Mutating a nanobody against 3-deoxy-7-phosphoheptulonate synthase

The target was 3-deoxy-7-phosphoheptulonate synthase, with this sequence: MKEQSRMEKMMIAGPCSIESYGQAMETAKYLKSLGVKNFRGGAFKPRTSPDSFQGLGREALEIMKAVKKETGLITSTEVMDGKDIAAVYDAVDILQIGSRNMHNYTLLQTVGAQDKPIILKRGMSATMEEWIKASEYIRRAGNDNIIMCERGIRTFDTYTRNTMDIAAIPIIKNETGLPVIADPSHGTGRKELILPMSKAALAAGADGIMVEVHPQPERALSDGEQSLSFEEFRYFYREIKSRD

The starting nanobody, numbered sequentially along its chain, was: QVQLVESGGGLVQAGGSLRLACIASGRDFSKYSMAWFRQAPGKEREFVAAIAFNGLFLYYGESVKGRFTISRDNAKNTVYLQMNRLKPEDTAVYFCAAVRLRYNGLVRPENFDFWGQGTQVTVSS

The two are predicted to dock like this:
């Protein structure tokens, strides 16, 4: 426990989607004021319905550049297609591969050719072995800087959207030697579970936590029900920092 | 193969600040996790701070947390230790250490493969 208490756990926070300059900048400045160093926001959104909000795309990348310039936060966003890698690379510090693209081996090889950190989210129906093999596609392409992200898997249980696989955290760390973070926002899809699942993940050895934050979650264009408000995040962040 | 050279040590009064630098020679600096250790006369080597090769995981010894800041600049092959509010008990030889592609266990000197010669820091009261 002493070694883990000496490590500053990675806290990645921010909106599911970048919806506007104002929403993104307000959120980033608030998070910075609390000492958060890592900011996330989706520019390209993988949606099951073409009628849903698709993200601001390249406009969101320009907003992310402005957030980084103004706040100095370490920024991250999802890349979904090889054609966008150059623009995403230029705009943010960390490239994310979303859970629906964990099996997109061509995309994995392409981000593996980049020299920036990659967050590799576990596929919702992926075994740990499949997830490990996906990371090998990135490594073999030349990029050893991979952060594995557990974000819940589909199970037969219906009380949560996904089931957080807490056991995967120590297993993947041992099997790969890679850092493992947890995403409890997606992990269950229920915001009241974010805190207890974050505590469980950290106790299991997670190297960080990713959470969704929105200034007005009830008006969010995506994932509002699992996003924390500013007040909810302040309470959450205080609780996980004091977990010793 | 990496060679490490520390600089920035010296004499400073209590309450003052110093910035140590460790310049790495060799290839692939961005794949090395870097750490600072210190050793006072008659004592064992003590962990001070570490930064993982990805730059995203930082470690601090309890006695320096809140006063010292570790950072890295991959373009200059350099790791820095900013030391603020120095105390006489910070007096020691400070060593830079490196290990390839390990992000954890960085508080343990046995996990590091390459070491600098050290730079003396003396804090007077």
């Amino acid at each position: 426990m002493k070694e883990q208490s000496r490590m500053e756990k990675m806290m990645i926070a921010g909106p599911c989607s970048i919806e506007s300059y104002g929403q993104a900048m307000e959120t980033a400045k608030y998070l910075k004021s609390l000492g958060v160093k890592n900011f996330r926001g989706g520019a390209f959104k993988p949606r099951t319905s073409p009628d849903s909000f698709q993200g601001l795309g390249r406009e969101a990348l320009e907003i992310m550049k402005a957030v980084k310039k103004e706040t100095g936060l370490i920024t991250s966003t999802e890349v979904m297609d090889g054609k966008d890698i150059a623009a995403v690379y230029d705009a943010v510090d960390i490239l994310q591969i979303g859970s629906r693209n964990m099996h997109n081996y061509t995309l994995l090889q392409t981000v593996g050719a980049q020299d920036k950190p990659i967050i590799l989210k576990r596929g919702m129906s992926a075994t740990m072995e499949e997830w490990i093999k996906a990371s090998e596609y990135i490594r073999r392409a030349g990029n050893d800087n991979i952060i594995m992200c557990e974000r819940g898997i589909r199970t037969f249980d219906t009380y949560t959207r996904n089931t957080m696989d807490i056991a995967a955290i120590p297993i993947i760390k041992n099997e790969t030697g890679l850092p493992v973070i947890a995403d409890p926002s997606h992990g269950t899809g229920r915001k009241e579970l974010i805190l207890p699942m974050s505590k469980a993940a950290l106790a299991a050895g997670a190297d960080g936590i990713m959470v969704e934050v929105h200034p007005q979650p009830e008006r969010a264009l995506s994932d509002g029900e699992q996003s924390l408000s500013f007040e909810e995040f302040r309470y959450f962040y205080r609780e996980i920092k004091s977990r010793d | 193969q990496v060679q490490l050279v520390e600089s920035g040590g010296g004499l400073v009064q209590a309450g003052g600040s110093l910035r140590l630098a460790c310049i790495a020679s060799g290839r692939d600096f961005s794949k090395y996790s870097m750490a600072w250790f210190r050793q006072a006369p008659g004592k064992e080597r003590e962990f001070v701070a570490a930064i993982a090769f990805n730059g995203l995981f930082l470690y601090y010894g309890e006695s320096v947390k809140g006063r010292f800041t570790i950072s890295r600049d991959n373009a200059k092959n350099t790791v820095y230790l900013q030391m603020n509010r120095l105390k006489p008990e910070d007096t020691a030889v400070y060593f830079c250490a490196a290990v390839r592609l390990r992000y954890n266990g960085l508080v343990r000197p046995e996990n590091f493969d390459f070491w600098g010669q050290g730079t003396q820091v003396t804090v007077s009261s």

All structures and effects described here were computed, not measured.

Per the model, the first round's K31A/R108H probably impaired recognition of the target. K31 in CDR1 had formed a salt bridge with target D144, which alanine cannot do. R108 in CDR3 had rested against target E3, and histidine kept no steady contact. Either loss could have mattered, and the starting design remained the incumbent.

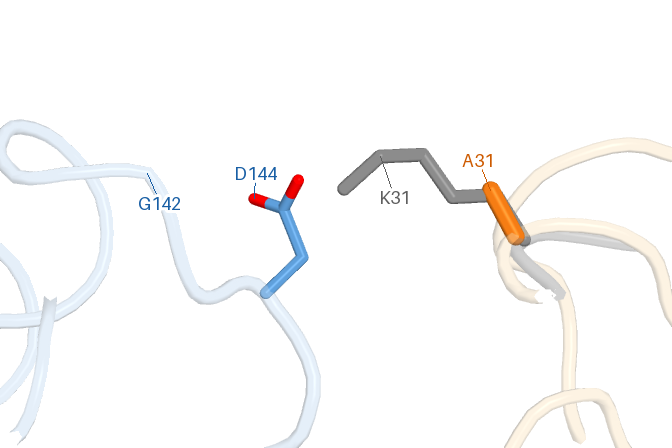
K31A near target G142 and D144, with the old side chain gray, the new one orange and target residues blue. Each close-up shows one of several predicted models, with close polar atoms joined by dashes; only those that persist from model to model count as bonds in the text.

In silico, the F57W/L58F/N104R variant's affinity improved over the incumbent. In CDR2, W57 kept phenylalanine's contacts with target M7, M10, P179 and D207, reached I147, and hydrogen-bonded to the D207 backbone. Tryptophan's larger ring and NH group plausibly suited this mostly nonpolar patch. F58 preserved a backbone hydrogen bond with target E8, R104 in CDR3 met target K173 despite their like charges, and binder N54 gained a hydrogen bond to target N145. No mutation could be credited alone, and all three were carried forward.

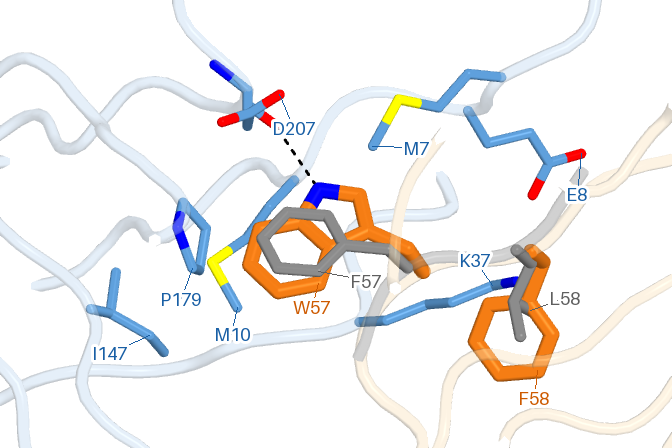
F57W and L58F with target M7, E8, M10, I147, P179 and D207.

Under N54D/Y59K/Y103E, the interface was predicted to become much weaker, and no reliable binding arrangement emerged. In CDR2, N54 had bonded to target N145, and Y59 had leaned on target M7. Y103 in CDR3 had lain against target M7, L178 and P179 while hydrogen-bonding to D207. Glutamate there would replace a ring with a negative charge beside an aspartate, one plausible cause among three.

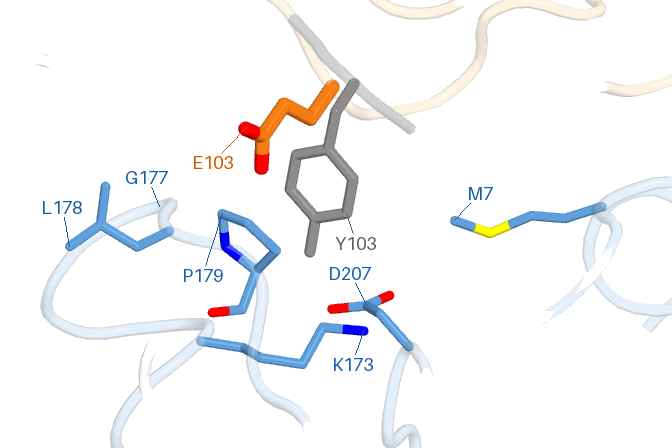
Y103E overlaid on the incumbent's pose, near target M7, L178, P179 and D207.

The computed consequence of F58T/Y103M was greatly weakened binding, again without a trustworthy placement. Threonine could in principle keep position 58's backbone bond to target E8. Methionine, though hydrophobic, lacks Y103's flat ring and its hydroxyl for target D207, making it the likelier culprit.

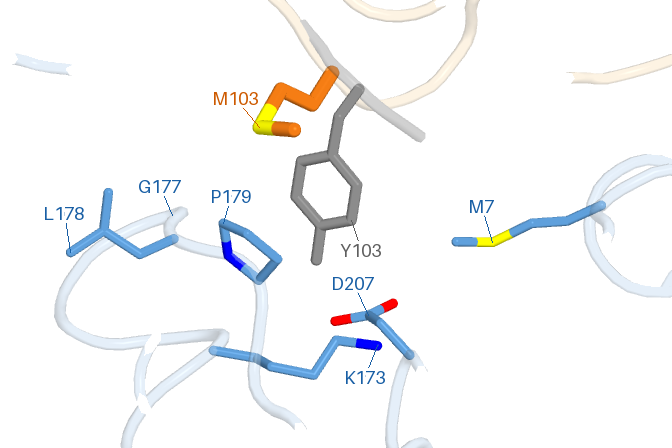
Y103M with target M7, K173, L178, P179 and D207.

W57Y/Y59P/L101S probably impaired recognition severely, according to the model, which could not place the variant with confidence. The mutations shrank the ring on target M10 and I147, removed the tyrosine against target M7, and shortened a CDR3 side chain touching target D144. Proline might also have distorted the backbone next to F58's bond with target E8.

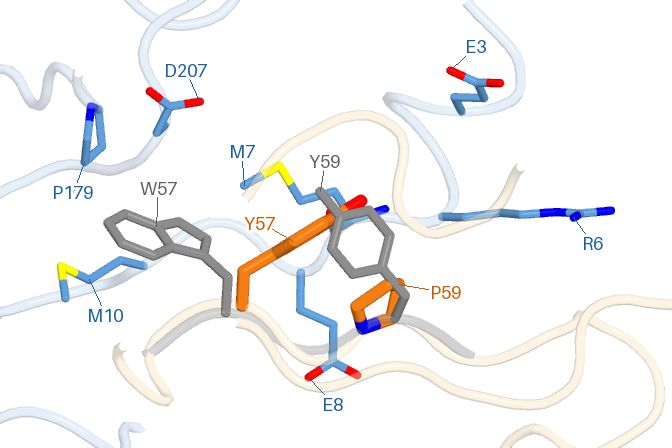
W57Y and Y59P overlaid on the incumbent's pose, near target R6, M7, E8, M10 and D207.

The F53L/F58L/L101I/Y103L variant's computed affinity fell far below the incumbent's, and its position on the target was uncertain. Leucine at 58 had already supported the bond to target E8 in the starting design, and L101I was a conservative change beside target D144. Suspicion therefore fell on the rings lost from F53, a CDR2 residue against target N145, and from Y103.

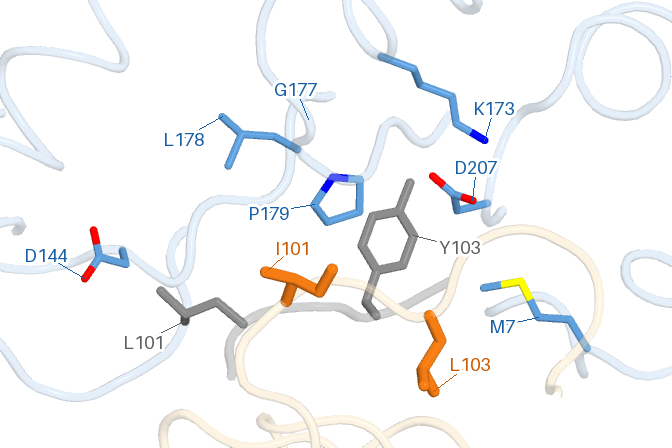
Y103L and L101I overlaid on the incumbent's pose, near target M7, D144, P179 and D207.

With L56D/F58Y/L101P/Y103L, the modelled interface became much weaker and had no dependable geometry. L56 in CDR2 had nestled among target M10, I74, I94 and P117, where burying an aspartate should be costly. Y103 was lost too, proline could have constrained CDR3, and F58Y added a hydroxyl, so the blame could not be assigned.

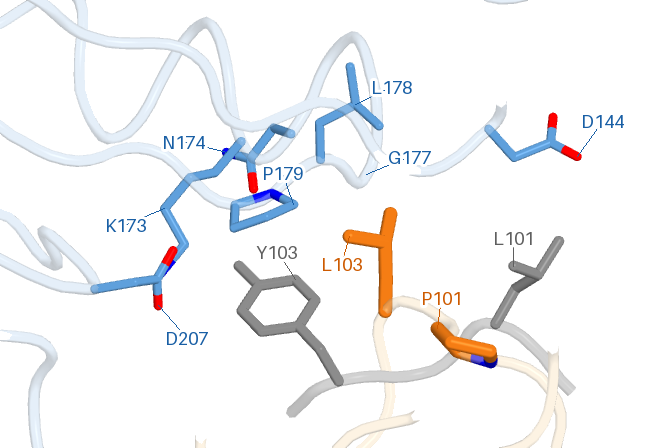
Y103L and L101P overlaid on the incumbent's pose, near target D144, L178, P179 and D207.

The predicted consequence of F53L/V107I was sharply weakened binding, with no convincing complex. F53 had rested on target N145, and V107 in CDR3 against the helical target residues E3 and R6. Both replacements stayed hydrophobic, suggesting that shape mattered at one or both sites.

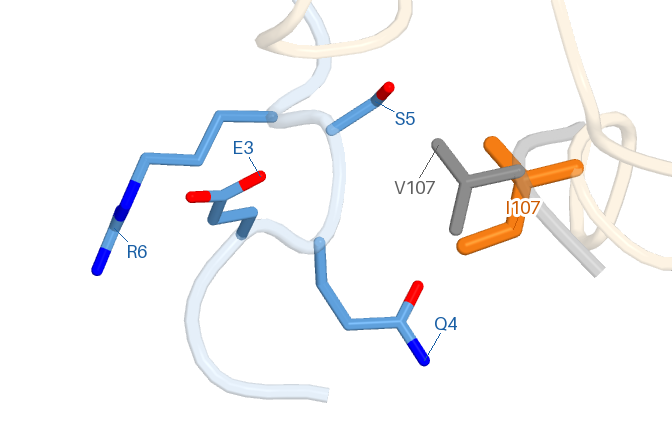
V107I with target E3, Q4, S5 and R6.

Per the model, W57F/F58L/R104K/N111D probably damaged recognition badly. Returning to F57 gave up target I147 and the hydrogen bond to the D207 backbone, while L58 held its bond to target E8. K104 remained near the like charge of target K173 but lost arginine's packing against it. D111, in CDR3, made no lasting contact.

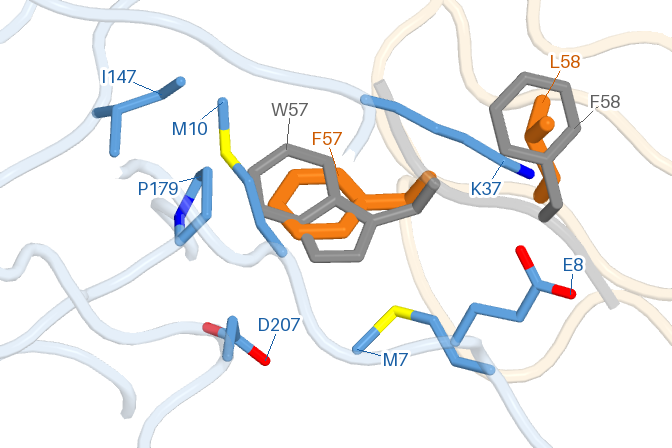
W57F and F58L with target M7, E8, M10, I147 and D207.

In silico, the W57F/F58L/G105D variant's affinity was about on par with the incumbent, which was retained. Position 57 lost the same contacts as in the previous round, binder N54 let go of target N145, and D105 in CDR3 sat near the like-charged target E3. The contacts did not explain this tolerance. Either D105 compensated for the CDR2 reversions, or R104K/N111D had caused much of the previous decline.

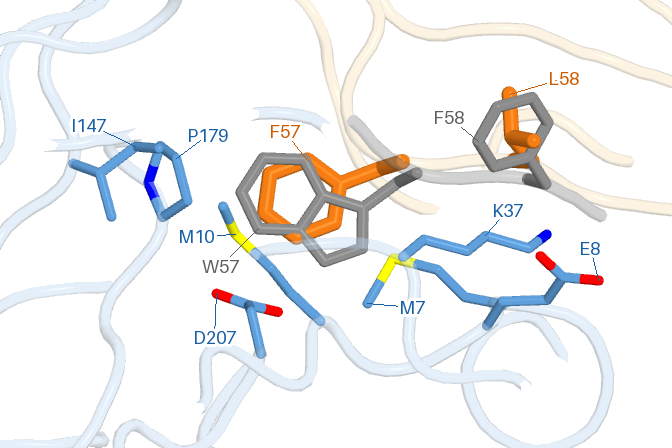
W57F and F58L beside target M7, E8, M10, P179 and D207.

Under W57Y/V107Q, the interface was expected to become far weaker. Y57 kept the hydrogen bond to target D207's backbone but no longer reached I147. Q107 left target E3 and R6 and only grazed S5, and binder N54 lost its hydrogen bond to target N145. Since phenylalanine had been tolerated at 57 without reaching I147, the lost valine or tyrosine's hydroxyl seemed a likelier cause.

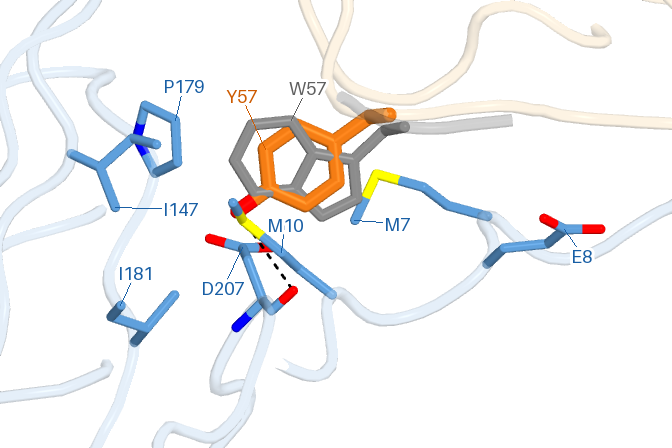
W57Y with target M7, M10, I147, P179, I181 and D207.

The modelled consequence of G105D/R108F was strengthened binding. G105 had brushed target E3, whereas D105 made no steady contact. R108 had been disengaged in the incumbent, and F108 touched E3 only lightly. These contacts did not account for the gain, though replacing a flexible glycine might have steadied CDR3. Both mutations entered the incumbent.

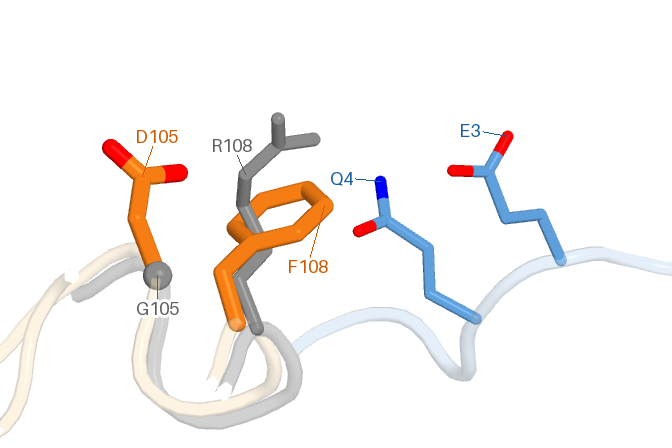
R108F and G105D with target E3 and Q4.

According to the model, L101G/L106I probably left recognition intact. Glycine gave up L101's contact with target D144, and binder K31 lost its salt bridge to the same residue, while I106 in CDR3 just reached target E3. D144 thus appeared dispensable in this background. The incumbent stayed unchanged.

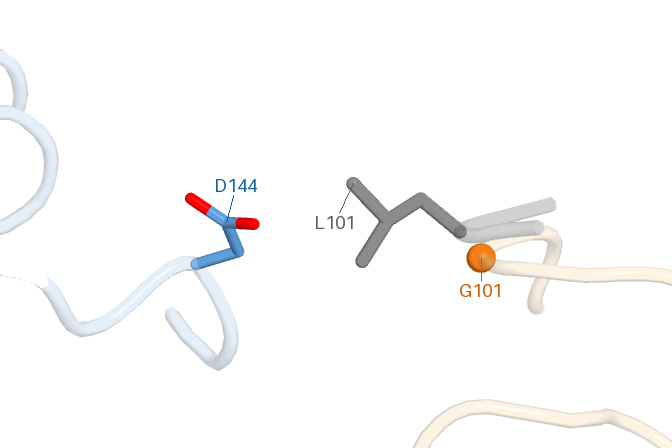
L101G with target D144.

The L101G/L106I/F108R/N111D variant's predicted affinity rose above the incumbent's. G101 and I106 behaved as before, the restored R108 had no steady target contact, and D111 lay near the like charge of target E3. Comparison with the previous round pointed to F108R/N111D, at least alongside the other two mutations, but the contacts offered no explanation. All four were carried forward.

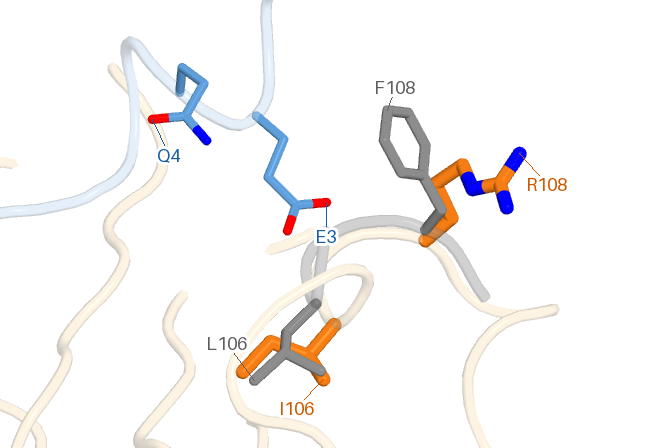
F108R and L106I with target E3 and Q4.

Under Y59F/Y103L/D105G, the computed interface became much weaker, and the nanobody shifted. F59 kept target M7 but lost E3 and R6, which Y59 had reached in this incumbent. L103 held none of tyrosine's contacts, and G105 lost a backbone hydrogen bond that D105 had by then formed with target E3. Binder V107 also left E3, and framework F47 slid from target R6 to S5. A new bond from binder R102 to target G177's backbone evidently did not compensate.

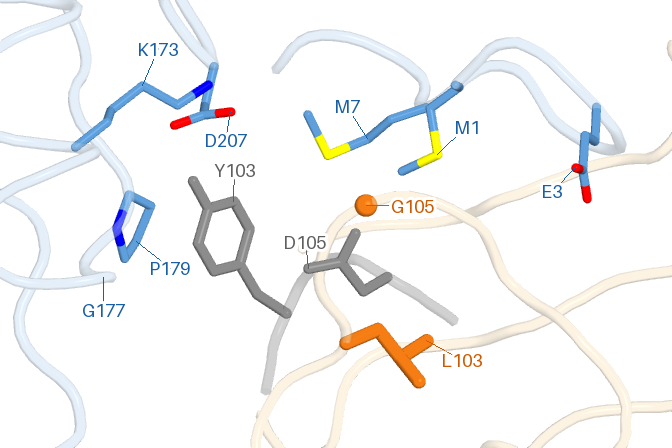
Y103L and D105G with target E3, M7, G177, P179 and D207.

The expected consequence of N54P/F58Y/Y59R was greatly weakened binding, with no credible docking arrangement. Proline could not reproduce N54's side-chain bonding to target N145, and R59 would put a positive charge where tyrosine had lain against target E3, R6 and M7. F58Y need not have broken the backbone bond to target E8, but its effect was not isolated.

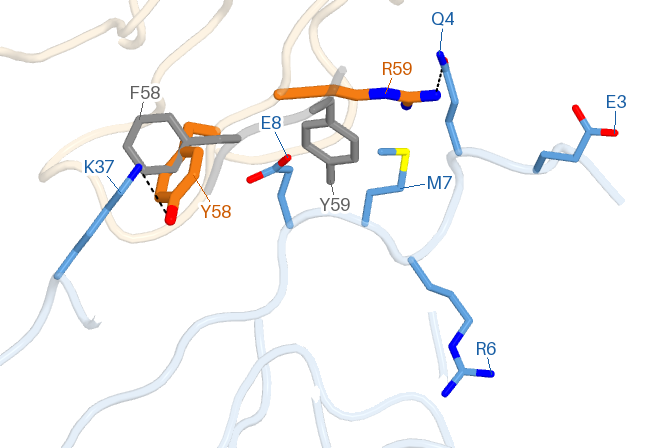
F58Y and Y59R with target E3, R6, M7 and E8.

The best design came from round fourteen and carried F57W/L58F/L101G/N104R/G105D/L106I/N111D. It had a confidently modelled interface and was predicted to bind far better than the starting nanobody. Its sequence was: QVQLVESGGGLVQAGGSLRLACIASGRDFSKYSMAWFRQAPGKEREFVAAIAFNGLWFYYGESVKGRFTISRDNAKNTVYLQMNRLKPEDTAVYFCAAVRGRYRDIVRPEDFDFWGQGTQVTVSS

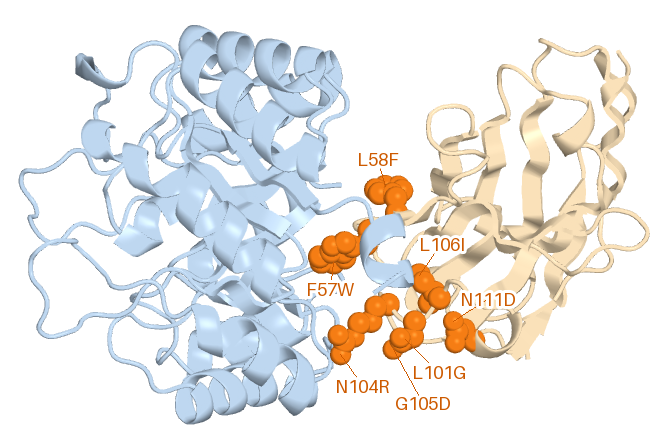
The final complex, with the target pale blue, the nanobody pale orange and side chains that differ from the start as orange spheres.

Overall, the predictions favored a hydrophobic and aromatic core on the binder. L56 fitted among target M10, I74, I94 and P117. W57 covered target M7, M10, I147 and P179 and bonded to D207's backbone, although phenylalanine was tolerated in one combination. Y103 supplied a ring against target M7, L178 and P179 and a hydrogen bond to D207.

Around that core, the predictions favored F53 and N54 against target N145, tyrosine at 59 against target E3, R6 and M7, and a compact valine at 107 beside target E3. Binder F58 and framework Y60 made backbone bonds to target E8 and R6, respectively. R104, D105 and D111 accompanied predicted gains despite nearby like charges, so simple charge matching was a poor guide at those sites.

The changes to avoid were charge at 56, tyrosine at 57, and replacement of F53, N54, Y59, Y103 or V107. Every variant carrying one of these was predicted to bind far worse, but each also carried other mutations, so the warning was firmest where it recurred most, at Y103 and Y59.